How does a small helical protein grip a surface that is greasy in one place and charged in the next? The target, a DNA-binding response regulator from Bacillales, offers exposed hydrophobic side chains alongside a helix rich in lysine, arginine and histidine. A binder has to cover the former without stranding the polar groups of the latter.

The target sequence is: MIRIMIVEDEEVIRKGILDLISRGAPDFRVVKEAHHGREALEYLNHNVVDAIITDIRMREMDGLQMVEKLRSQYETLPVIIVSGYGDFGYAQKALQQGVTDYLLKPVDRKAFMTSLNKIRLALHPGEEQTDAPSAGNTTETGTPNDSEGRRLIHKLKAYIQAHPGEDLRLQTLSERVHLNSSYLSQLFKQTEGINLSDYIAEMRIREACRLLRTTGLKIYDVARLSGYQSPKHFMLVFKQHTGLTPSSYRDHEFS

The starting binder, a 90-residue minibinder that meets the target with three helices and a loop, is: SDDDLSDEEKERRKRERIKMLREASKIILKTLIKFGRKGRYSLELSIDMAEKIFAPMYMYVFRYGGPEEEKLLDELLDRVIEELKKFFSQ

Modelled complex:
Amino acid sequence: MIRIMIVEDEEVIRKGILDLISRGAPDFRVVKEAHHGREALEYLNHNVVDAIITDIRMREMDGLQMVEKLRSQYETLPVIIVSGYGDFGYAQKALQQGVTDYLLKPVDRKAFMTSLNKIRLALHPGEEQTDAPSAGNTTETGTPNDSEGRRLIHKLKAYIQAHPGEDLRLQTLSERVHLNSSYLSQLFKQTEGINLSDYIAEMRIREACRLLRTTGLKIYDVARLSGYQSPKHFMLVFKQHTGLTPSSYRDHEFS
Amino acid sequence: SDDDLSDEEKERRKRERIKMLREASKIILKTLIKFGRKGRYSLELSIDMAEKIFAPMYMYVFRYGGPEEEKLLDELLDRVIEELKKFFSQ
């Protein structure tokens, strides 16, 4: 039984991580849900965990500050960082602290299960994982058809995240990467486990959320800047992804 | 903002970005070899981490740079992976 502490201040994300663990990783047990790094370090003063899953950006003490502090006592304790696309400096600092994995939000199920398997291997090197009851894939650890295909897909993901409001139609993207459109779609699904169109929608909704939090722009303008020509379509997709209307989301974030 | 800059200032900023990307790549490789020596990372995990840490660099280049910086990142990542393979084959 692998004891995990989760350090995440956003309830929806924290509950999502708990659900993924409870359904897909019965050999893991969440023993603490901390809301910021200080709470996590206080818990570790009196308790033992086998691994930590932490966000970077949190109130009180961020996840990198927490990891820096704990590394003096726990040089090899497995740590998974879950991050929104941020400054490259955060990714570099995480690597320098010897983290087990670095995951970008939104975290899909396949990537998360692969990361949990890295924790298993770090704690039990040389042991094959027993056949645990699986709610799904005990991950295929990135078995791309070739390494160049995998790198191309990862580079494409970075492009989409940098340009969520641009023309991201399959034909446009396939021309950018010099692949047949059908092949690109299949390669993305094989590599990421989700459809390219679903990834694009998620990145666009994430940009919309950012604009709603950081600006006073009208909903129509948020939709347009997020890459949606139809405000009605934007409203439907936004609610599908967040559970809220854009107006409710903005009010929830400010109140 | 960048549209208001002289051609000389734009070129100077480009050279600074290129220098930063090269230096970051060296730090990434050094760190991965360090953890490889400690037995913390296998070759497979080191390559996976390199690709994950390079993703924010690509995002930076797509936002602020151009085709030359993109080509540079491709070459730097190839070099990092090549050096990791050499390290782990010894």
């Amino acid at each position: 039984m692998i004891r995990i502490m989760i350090v995440e201040d956003e309830e929806v994300i924290r509950k999502g991580i708990l659900d993924l663990i409870s359904r897909g990783a019965p050999d893991f047990r969440v023993v603490k849900e901390a809301h910021h790094g200080r709470e996590a370090l206080e818990y570790l003063n009196h308790n033992v965990v086998d691994a930590i899953i932490t966000d970077i950006r949190m109130r009180e003490m961020d996840g990198l500050q927490m990891v820096e502090k704990l590394r003096s006592q726990y040089e090899t304790l497995p740590v998974i960082i879950v991050s929104g696309y941020g400054d490259f400096g955060y990714a570099q600092k995480a690597l320098q602290q010897g983290v087990t994995d670095y995951l970008l939000k939104p975290v899909d199920r396949k990537a998360f299960m692969t990361s949990l398997n890295k924790i298993r291997l770090a704690l039990h090197p040389g042991e094959e994982q027993t056949d645990a009851p699986s709610a799904g894939n005990t991950t295929e650890t990135g078995t791309p058809n070739d390494s160049e295909g995998r790198r191309l897909i990862h580079k494409l993901k970075a492009y989409i995240q940098a340009h969520p409001g641009e023309d991201l139609r399959l034909q446009t993207l396939s021309e950018r990467v010099h692949l047949n459109s059908s092949y690109l779609s299949q390669l993305f699904k094989q590599t990421e486990g989700i459809n390219l169109s679903d990834y694009i929608a998620e990145m666009r909704i994430r940009e919309a959320c950012r604009l709603l939090r950081t600006t006073g722009l009208k909903i129509y303008d948020v939709a347009r800047l997020s890459g949606y020509q139809s405000p009605k379509h934007f409203m439907l997709v936004f609610k599908q992804h967040t559970g809220l209307t854009p107006s409710s989301y903005r009010d929830h974030e400010f109140s | 903002s960048d549209d208001d800059l002289s051609d000389e200032e734009k070129e100077r900023r480009k050279r600074e970005r290129i220098k930063m990307l090269r230096e970051a790549s060296k730090i990434i490789l050094k760190t991965l070899i360090k953890f490889g020596r400690k037995g913390r990372y296998s070759l497979e995990l080191s390559i996976d981490m390199a690709e994950k840490i390079f993703a924010p660099m690509y995002m930076y280049v797509f936002r602020y740079g151009g085709p030359e910086e993109e080509k540079l990142l491709d070459e730097l990542l190839d070099r990092v992976i090549e050096e990791l393979k050499k390290f782990f084959s010894q």

Every structure and binding effect described here is computed, not measured. Each round mutates the running best, initially the starting binder, and is compared with it. Mutated residues always belong to the binder.

Problem: Is the variant with Arg40 to Leu, Lys52 to Tyr and Pro56 to Val a stronger predicted binder than the running best?

Solution: No, far weaker. In the loop, Arg40 hydrogen-bonds to the backbone of target Glu75 and Gly98, which leucine's side chain cannot do. In helix 2, tyrosine gives up Lys52's salt bridge to target Asp101, while Val56 keeps proline's contact with target Phe88 and adds Gly86 and Leu104. The lost polar bonds are plausible causes, but the mutations' effects cannot be separated.

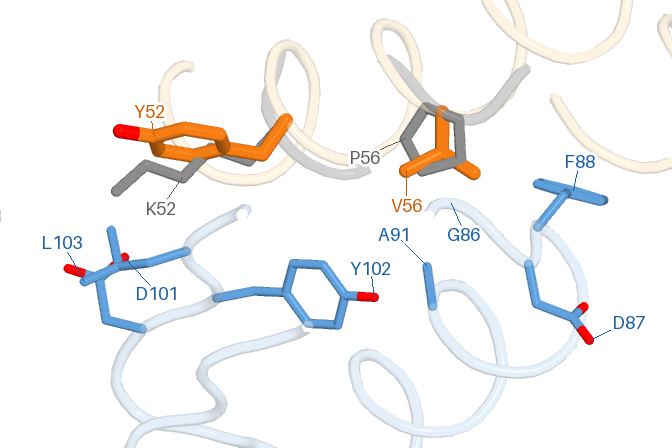
Pro56 to Val and Lys52 to Tyr near target Phe88, Asp101 and Tyr102, with old side chains gray, new ones orange and target residues blue. These views use one predicted model apiece and draw its polar contacts as dashes; some don't hold up in repeat predictions, and the text doesn't count them.

Problem: Does Thr31 to Val compromise predicted recognition of the target?

Solution: No, recognition is essentially unaffected. Both residues rest against target Leu95 and Gln96 from helix 1. Valine has nearly threonine's shape, so the hydroxyl appears dispensable. Thr31 stays.

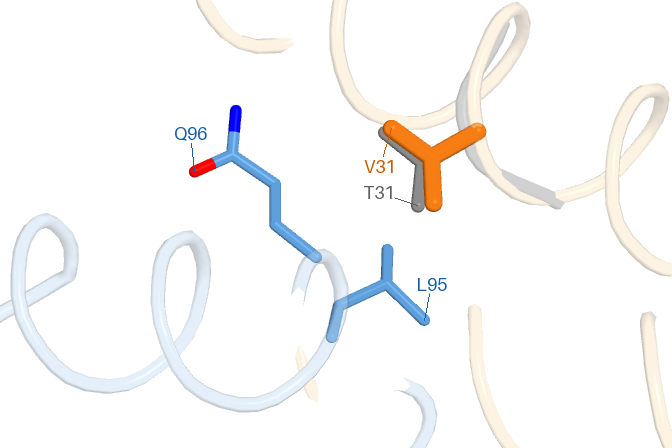
Thr31 to Val beside target Leu95 and Gln96.

Problem: Could Met20 to Leu give the binder a tighter hold on the target?

Solution: Yes, a tighter hold is predicted. Met20, in helix 1, has no lasting contact with the target, whereas leucine settles against its Phe88. A branched, less flexible side chain probably covers this exposed ring more reliably. The variant becomes the running best.

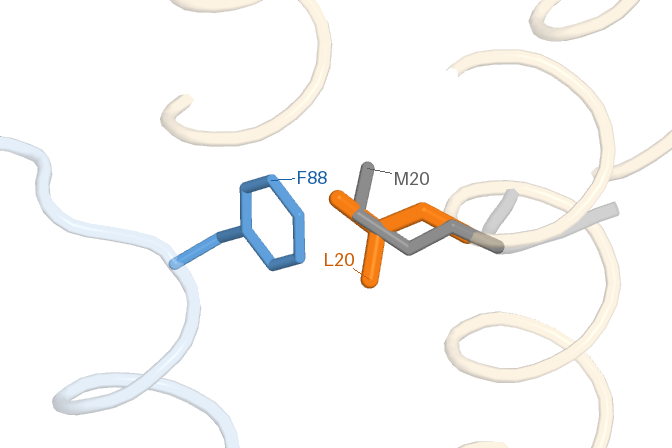
Met20 to Leu beside target Phe88.

Problem: Might the Leu77 to Arg variant be expected to bind the target more poorly?

Solution: Yes, much poorer binding is expected. Leu77, in helix 3, lies against target Arg151. Arginine loses that contact and only grazes target His154, and the binder moves on the target. A positive charge is probably unwelcome against this basic helix, so Leu77 stays.

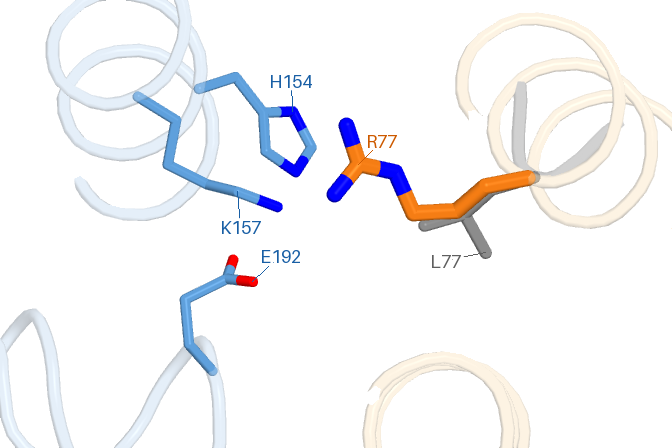
Leu77 to Arg near target His154, Lys157 and Glu192, with the old binder superimposed on the new pose.

Problem: Is the Leu45 to Val variant a stronger predicted binder than the running best?

Solution: No, about equivalent. Leu45, in helix 2, touches target Lys118, which the shorter valine no longer reliably reaches. The binder's Lys38 and Arg40 also lose their bonds to target Glu75. The contacts do not explain why this costs so little. Leu45 is kept.

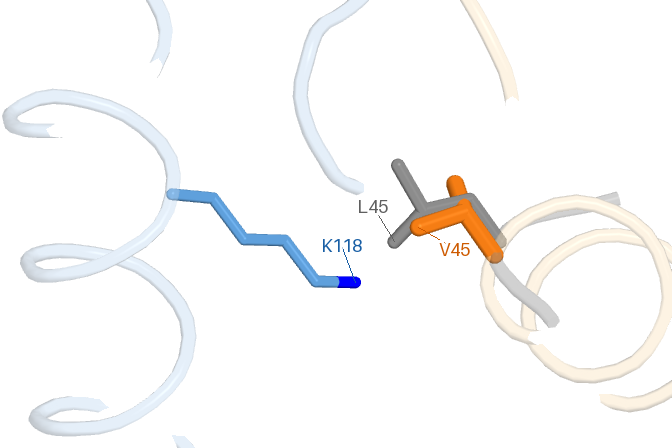
Leu45 to Val beside target Lys118.

Problem: Does Leu20 to Phe compromise predicted recognition of the target?

Solution: Yes, severely. Both side chains meet target Phe88 from helix 1, so the contacts alone do not explain the drop. With leucine outperforming both methionine and phenylalanine, shape may matter more than hydrophobic bulk. Leu20 remains.

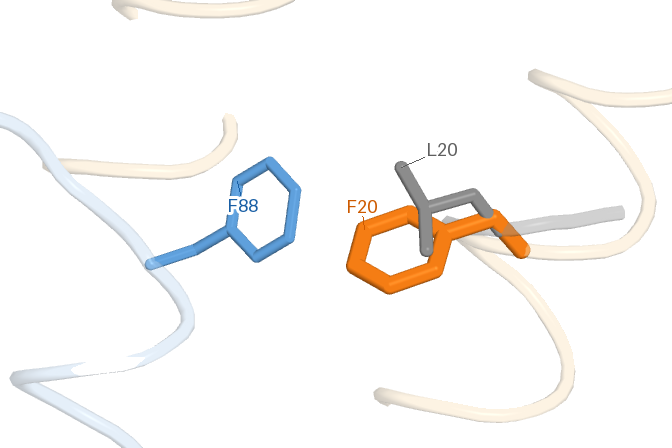
Leu20 to Phe beside target Phe88.

Problem: Could Ala24 to Met give the binder a tighter hold on the target?

Solution: No, the modelled hold is looser. Ala24, a turn further along helix 1, sits against target Phe88. Methionine keeps that contact and extends to target Gln92, but may crowd a spot where a small residue lets the helix lie close. Ala24 is retained.

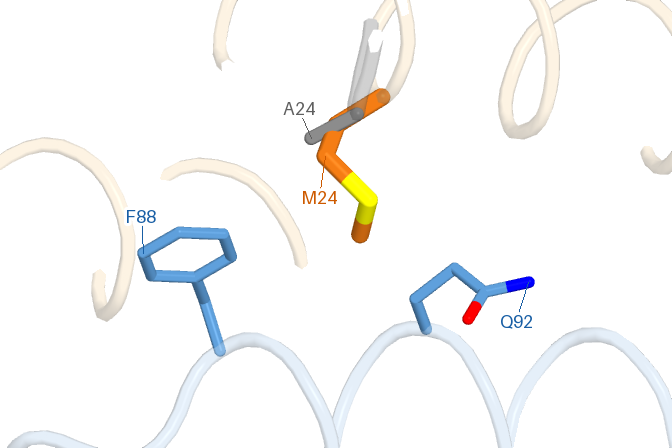
Ala24 to Met beside target Phe88 and Gln92.

Problem: Might the Phe62 to Glu variant be expected to bind the target more poorly?

Solution: Yes, far poorer binding is expected. Phe62, in helix 2, nestles among target Lys155, Ala158 and Tyr159, and its backbone hydrogen-bonds to target His163. Glutamate holds none of these, and binder Glu70 loses its salt bridges too. Despite the positive charge nearby, this spot seems to need a hydrophobic surface. Phe62 stays.

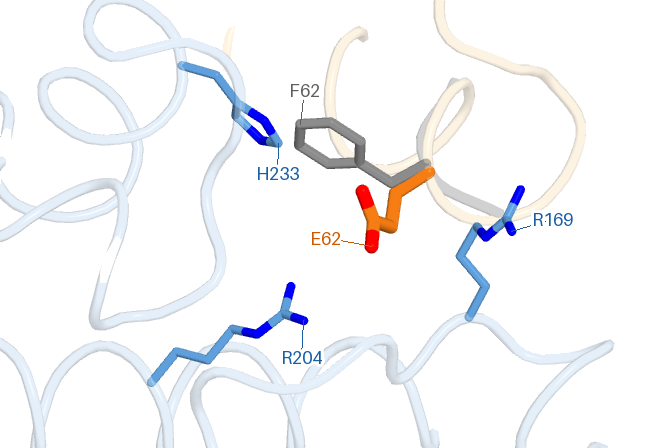
Phe62 to Glu with target Arg169, Arg204 and His233, the old binder superimposed on the new pose.

Problem: Is the Asp48 to Trp variant a stronger predicted binder than the running best?

Solution: No, much weaker. Asp48, in helix 2, forms salt bridges with target Lys118 and Arg150, although target Asp101 is close. Tryptophan instead leans on target Lys118, Ala132 and Pro133, and the binder's Arg40 loses part of its grip. The added surface apparently cannot replace the charge pairing, and Asp48 is kept.

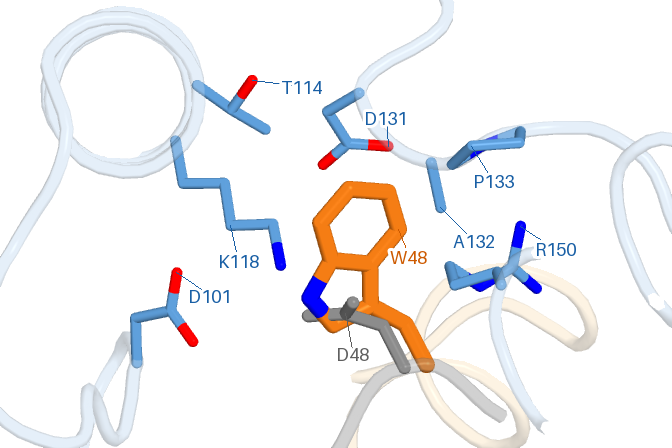
Asp48 to Trp among target Lys118, Ala132, Pro133 and Arg150.

Problem: Does Arg40 to Tyr compromise predicted recognition of the target?

Solution: Yes, recognition is compromised. Tyrosine merely brushes target Glu75, giving up the loop arginine's hydrogen bonds to the backbone of Glu75 and Gly98 and its contact with Thr76. Those interactions seem to outweigh any repulsion from nearby target Arg71, which also fits the earlier variant carrying leucine here. Arg40 remains.

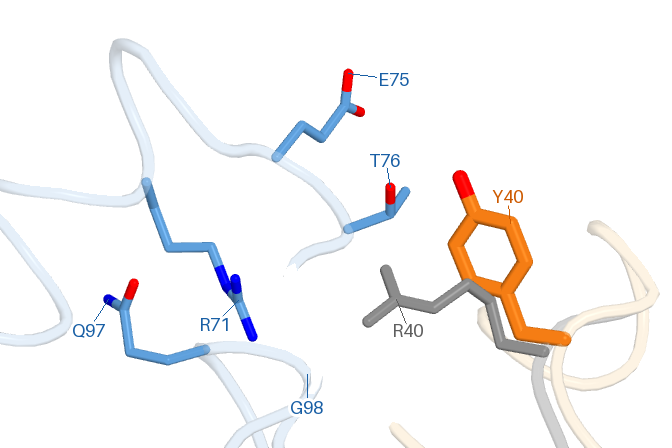
Arg40 to Tyr near target Arg71, Glu75, Thr76 and Gly98.

Problem: Could Glu70 to Phe give the binder a tighter hold on the target?

Solution: No, a far looser hold is predicted. Glu70, in helix 3, pairs with target Lys155 and Arg176. Phenylalanine finds no stable partner, the binder sits differently, and helix 2 loses contacts with target Lys155, Ala158 and Gln161. The acid probably helps position the binder against this basic stretch, and it stays.

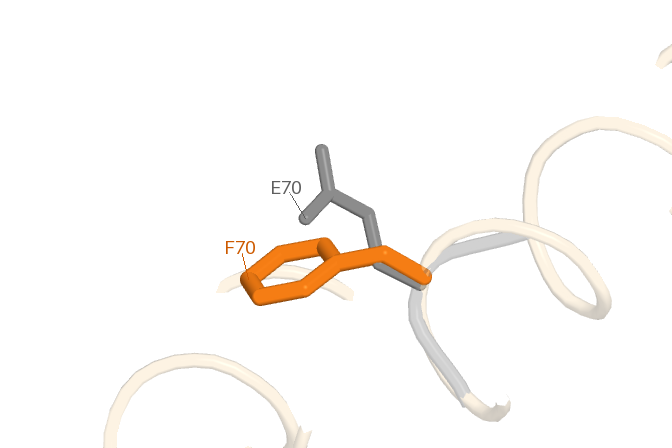
Glu70 to Phe, with the old binder superimposed on the new pose and no target residue near enough to draw.

Problem: Might the Ile81 to Tyr variant be expected to bind the target more poorly?

Solution: No; binding should be similar. Either side chain only skims target Arg151 from helix 3, suggesting a peripheral position where an aromatic ring adds little. Ile81 is retained.

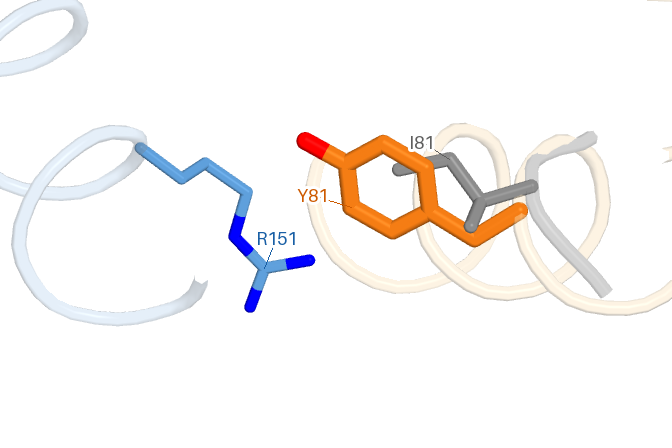
Ile81 to Tyr beside target Arg151.

Problem: Is the variant with Leu45 to Met, Ala55 to Glu and Met59 to Ala a stronger predicted binder than the running best?

Solution: No, roughly equivalent. All lie in helix 2. Met45 touches target Lys118 as leucine does. Where Ala55 hardly reaches the target, glutamate hydrogen-bonds to its His154 and forms a salt bridge with Lys157. Ala59 keeps methionine's contact with target Ala158 but drops Gly86 and Gln161, and binder Glu70 parts from target Arg176. Gains and losses may cancel, and the running best is unchanged.

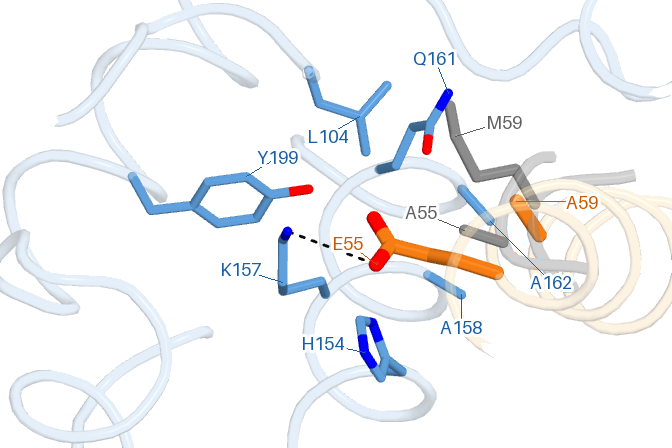
Met59 to Ala and Ala55 to Glu near target His154, Lys157, Ala158 and Gln161.

Problem: Does combining Ala55 to Glu, Pro56 to Leu and Met59 to Ala compromise predicted recognition of the target?

Solution: No, recognition improves, and all three mutations enter the running best. Glu55 again engages target His154 and Lys157, now also hydrogen-bonding to Gln161, while Ala59 keeps only Ala158. Leu56 retains proline's contacts with target Gly86 and Phe88 and trades Leu104 for Tyr102. Leucine also suits a helix better than proline. The previous round hints that Leu56 matters, but it also differs at position 45, so no single mutation can take the credit.

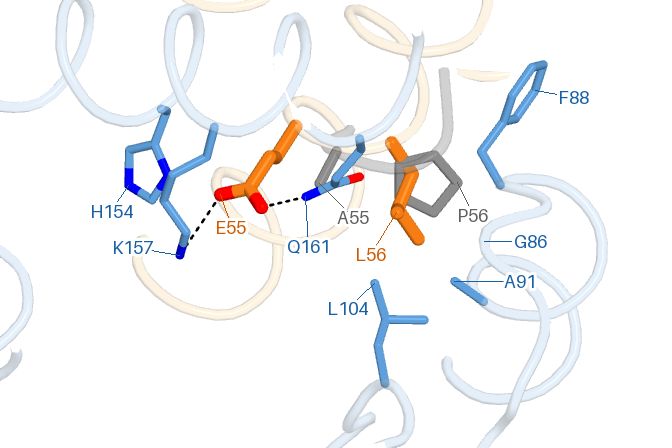
Pro56 to Leu and Ala55 to Glu near target Gly86, Phe88, His154, Lys157 and Gln161.

Problem: Could Lys14 to Ser, Leu21 to Phe and Ala24 to Ser together give the binder a tighter hold on the target?

Solution: No, the predicted hold stays similar. In helix 1, position 14 has no lasting target contact either way, and Phe21 meets target Phe88 as leucine does. Ser24 exchanges alanine's contact with Phe88 for a hydrogen bond to target Gln92. None of these mutations is carried forward.

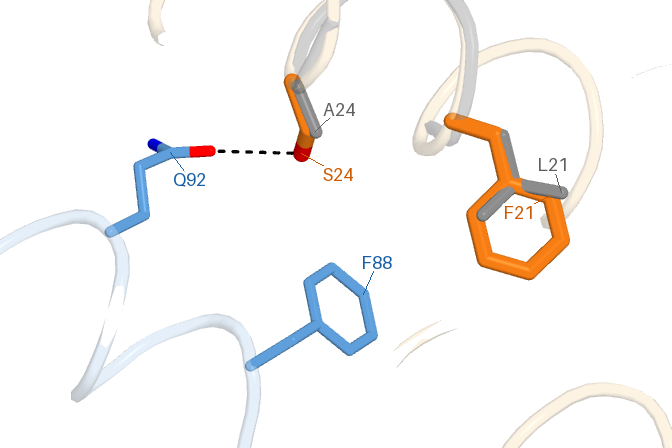
Ala24 to Ser and Leu21 to Phe beside target Phe88 and Gln92.

Problem: Might the variant with Leu21 to Phe alone be expected to bind the target more poorly?

Solution: Yes, poorer binding is expected. Both residues touch target Phe88, so the contacts offer no explanation. The ring may fit less comfortably than leucine, a cost that the accompanying serines perhaps offset in the previous round. Leu21 stays.

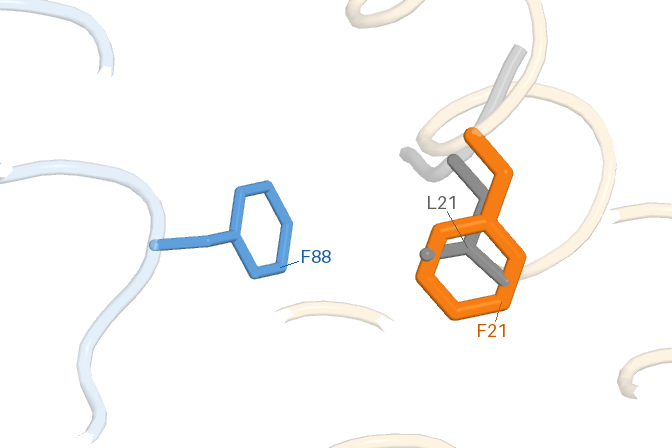
Leu21 to Phe beside target Phe88.

The best design overall carries Met20 to Leu, Ala55 to Glu, Pro56 to Leu and Met59 to Ala. It is predicted to bind far better than the starting binder, with a confidently modelled interface.

Its sequence is: SDDDLSDEEKERRKRERIKLLREASKIILKTLIKFGRKGRYSLELSIDMAEKIFELMYAYVFRYGGPEEEKLLDELLDRVIEELKKFFSQ

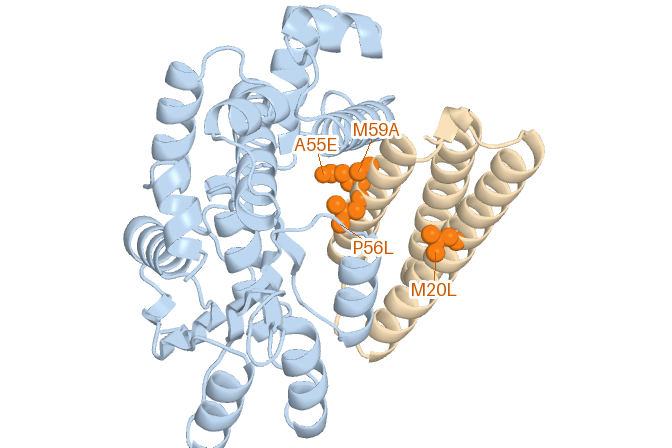
The whole final complex, with the target pale blue, the binder pale orange and side chains that differ from the start as orange spheres.

What, then, does this target want? Around its Phe88, the predictions favor a close-fitting hydrophobic cover: leucine at binder positions 20 and 21, a small residue at 24, and Leu56 in combination with Glu55 and Ala59. Binder Ile28, Leu32, Met49 and Ile53 cover target Leu95, although their importance is untested.

Along the target's basic helix, the predictions favor acids, notably Glu70 facing Lys155 and Asp48 near Arg150 and Lys118, with hydrophobic Phe62 and Leu77 lying against the helix. In the binder's loop, they favor Arg40 reaching for the target's backbone. Positions 31, 45 and 81 tolerate the substitutions tried without predicted gain.

The predictions argue against extra bulk beside target Phe88, charge in place of binder Phe62 or Leu77, and aromatic rings in place of binder Arg40, Asp48 or Glu70.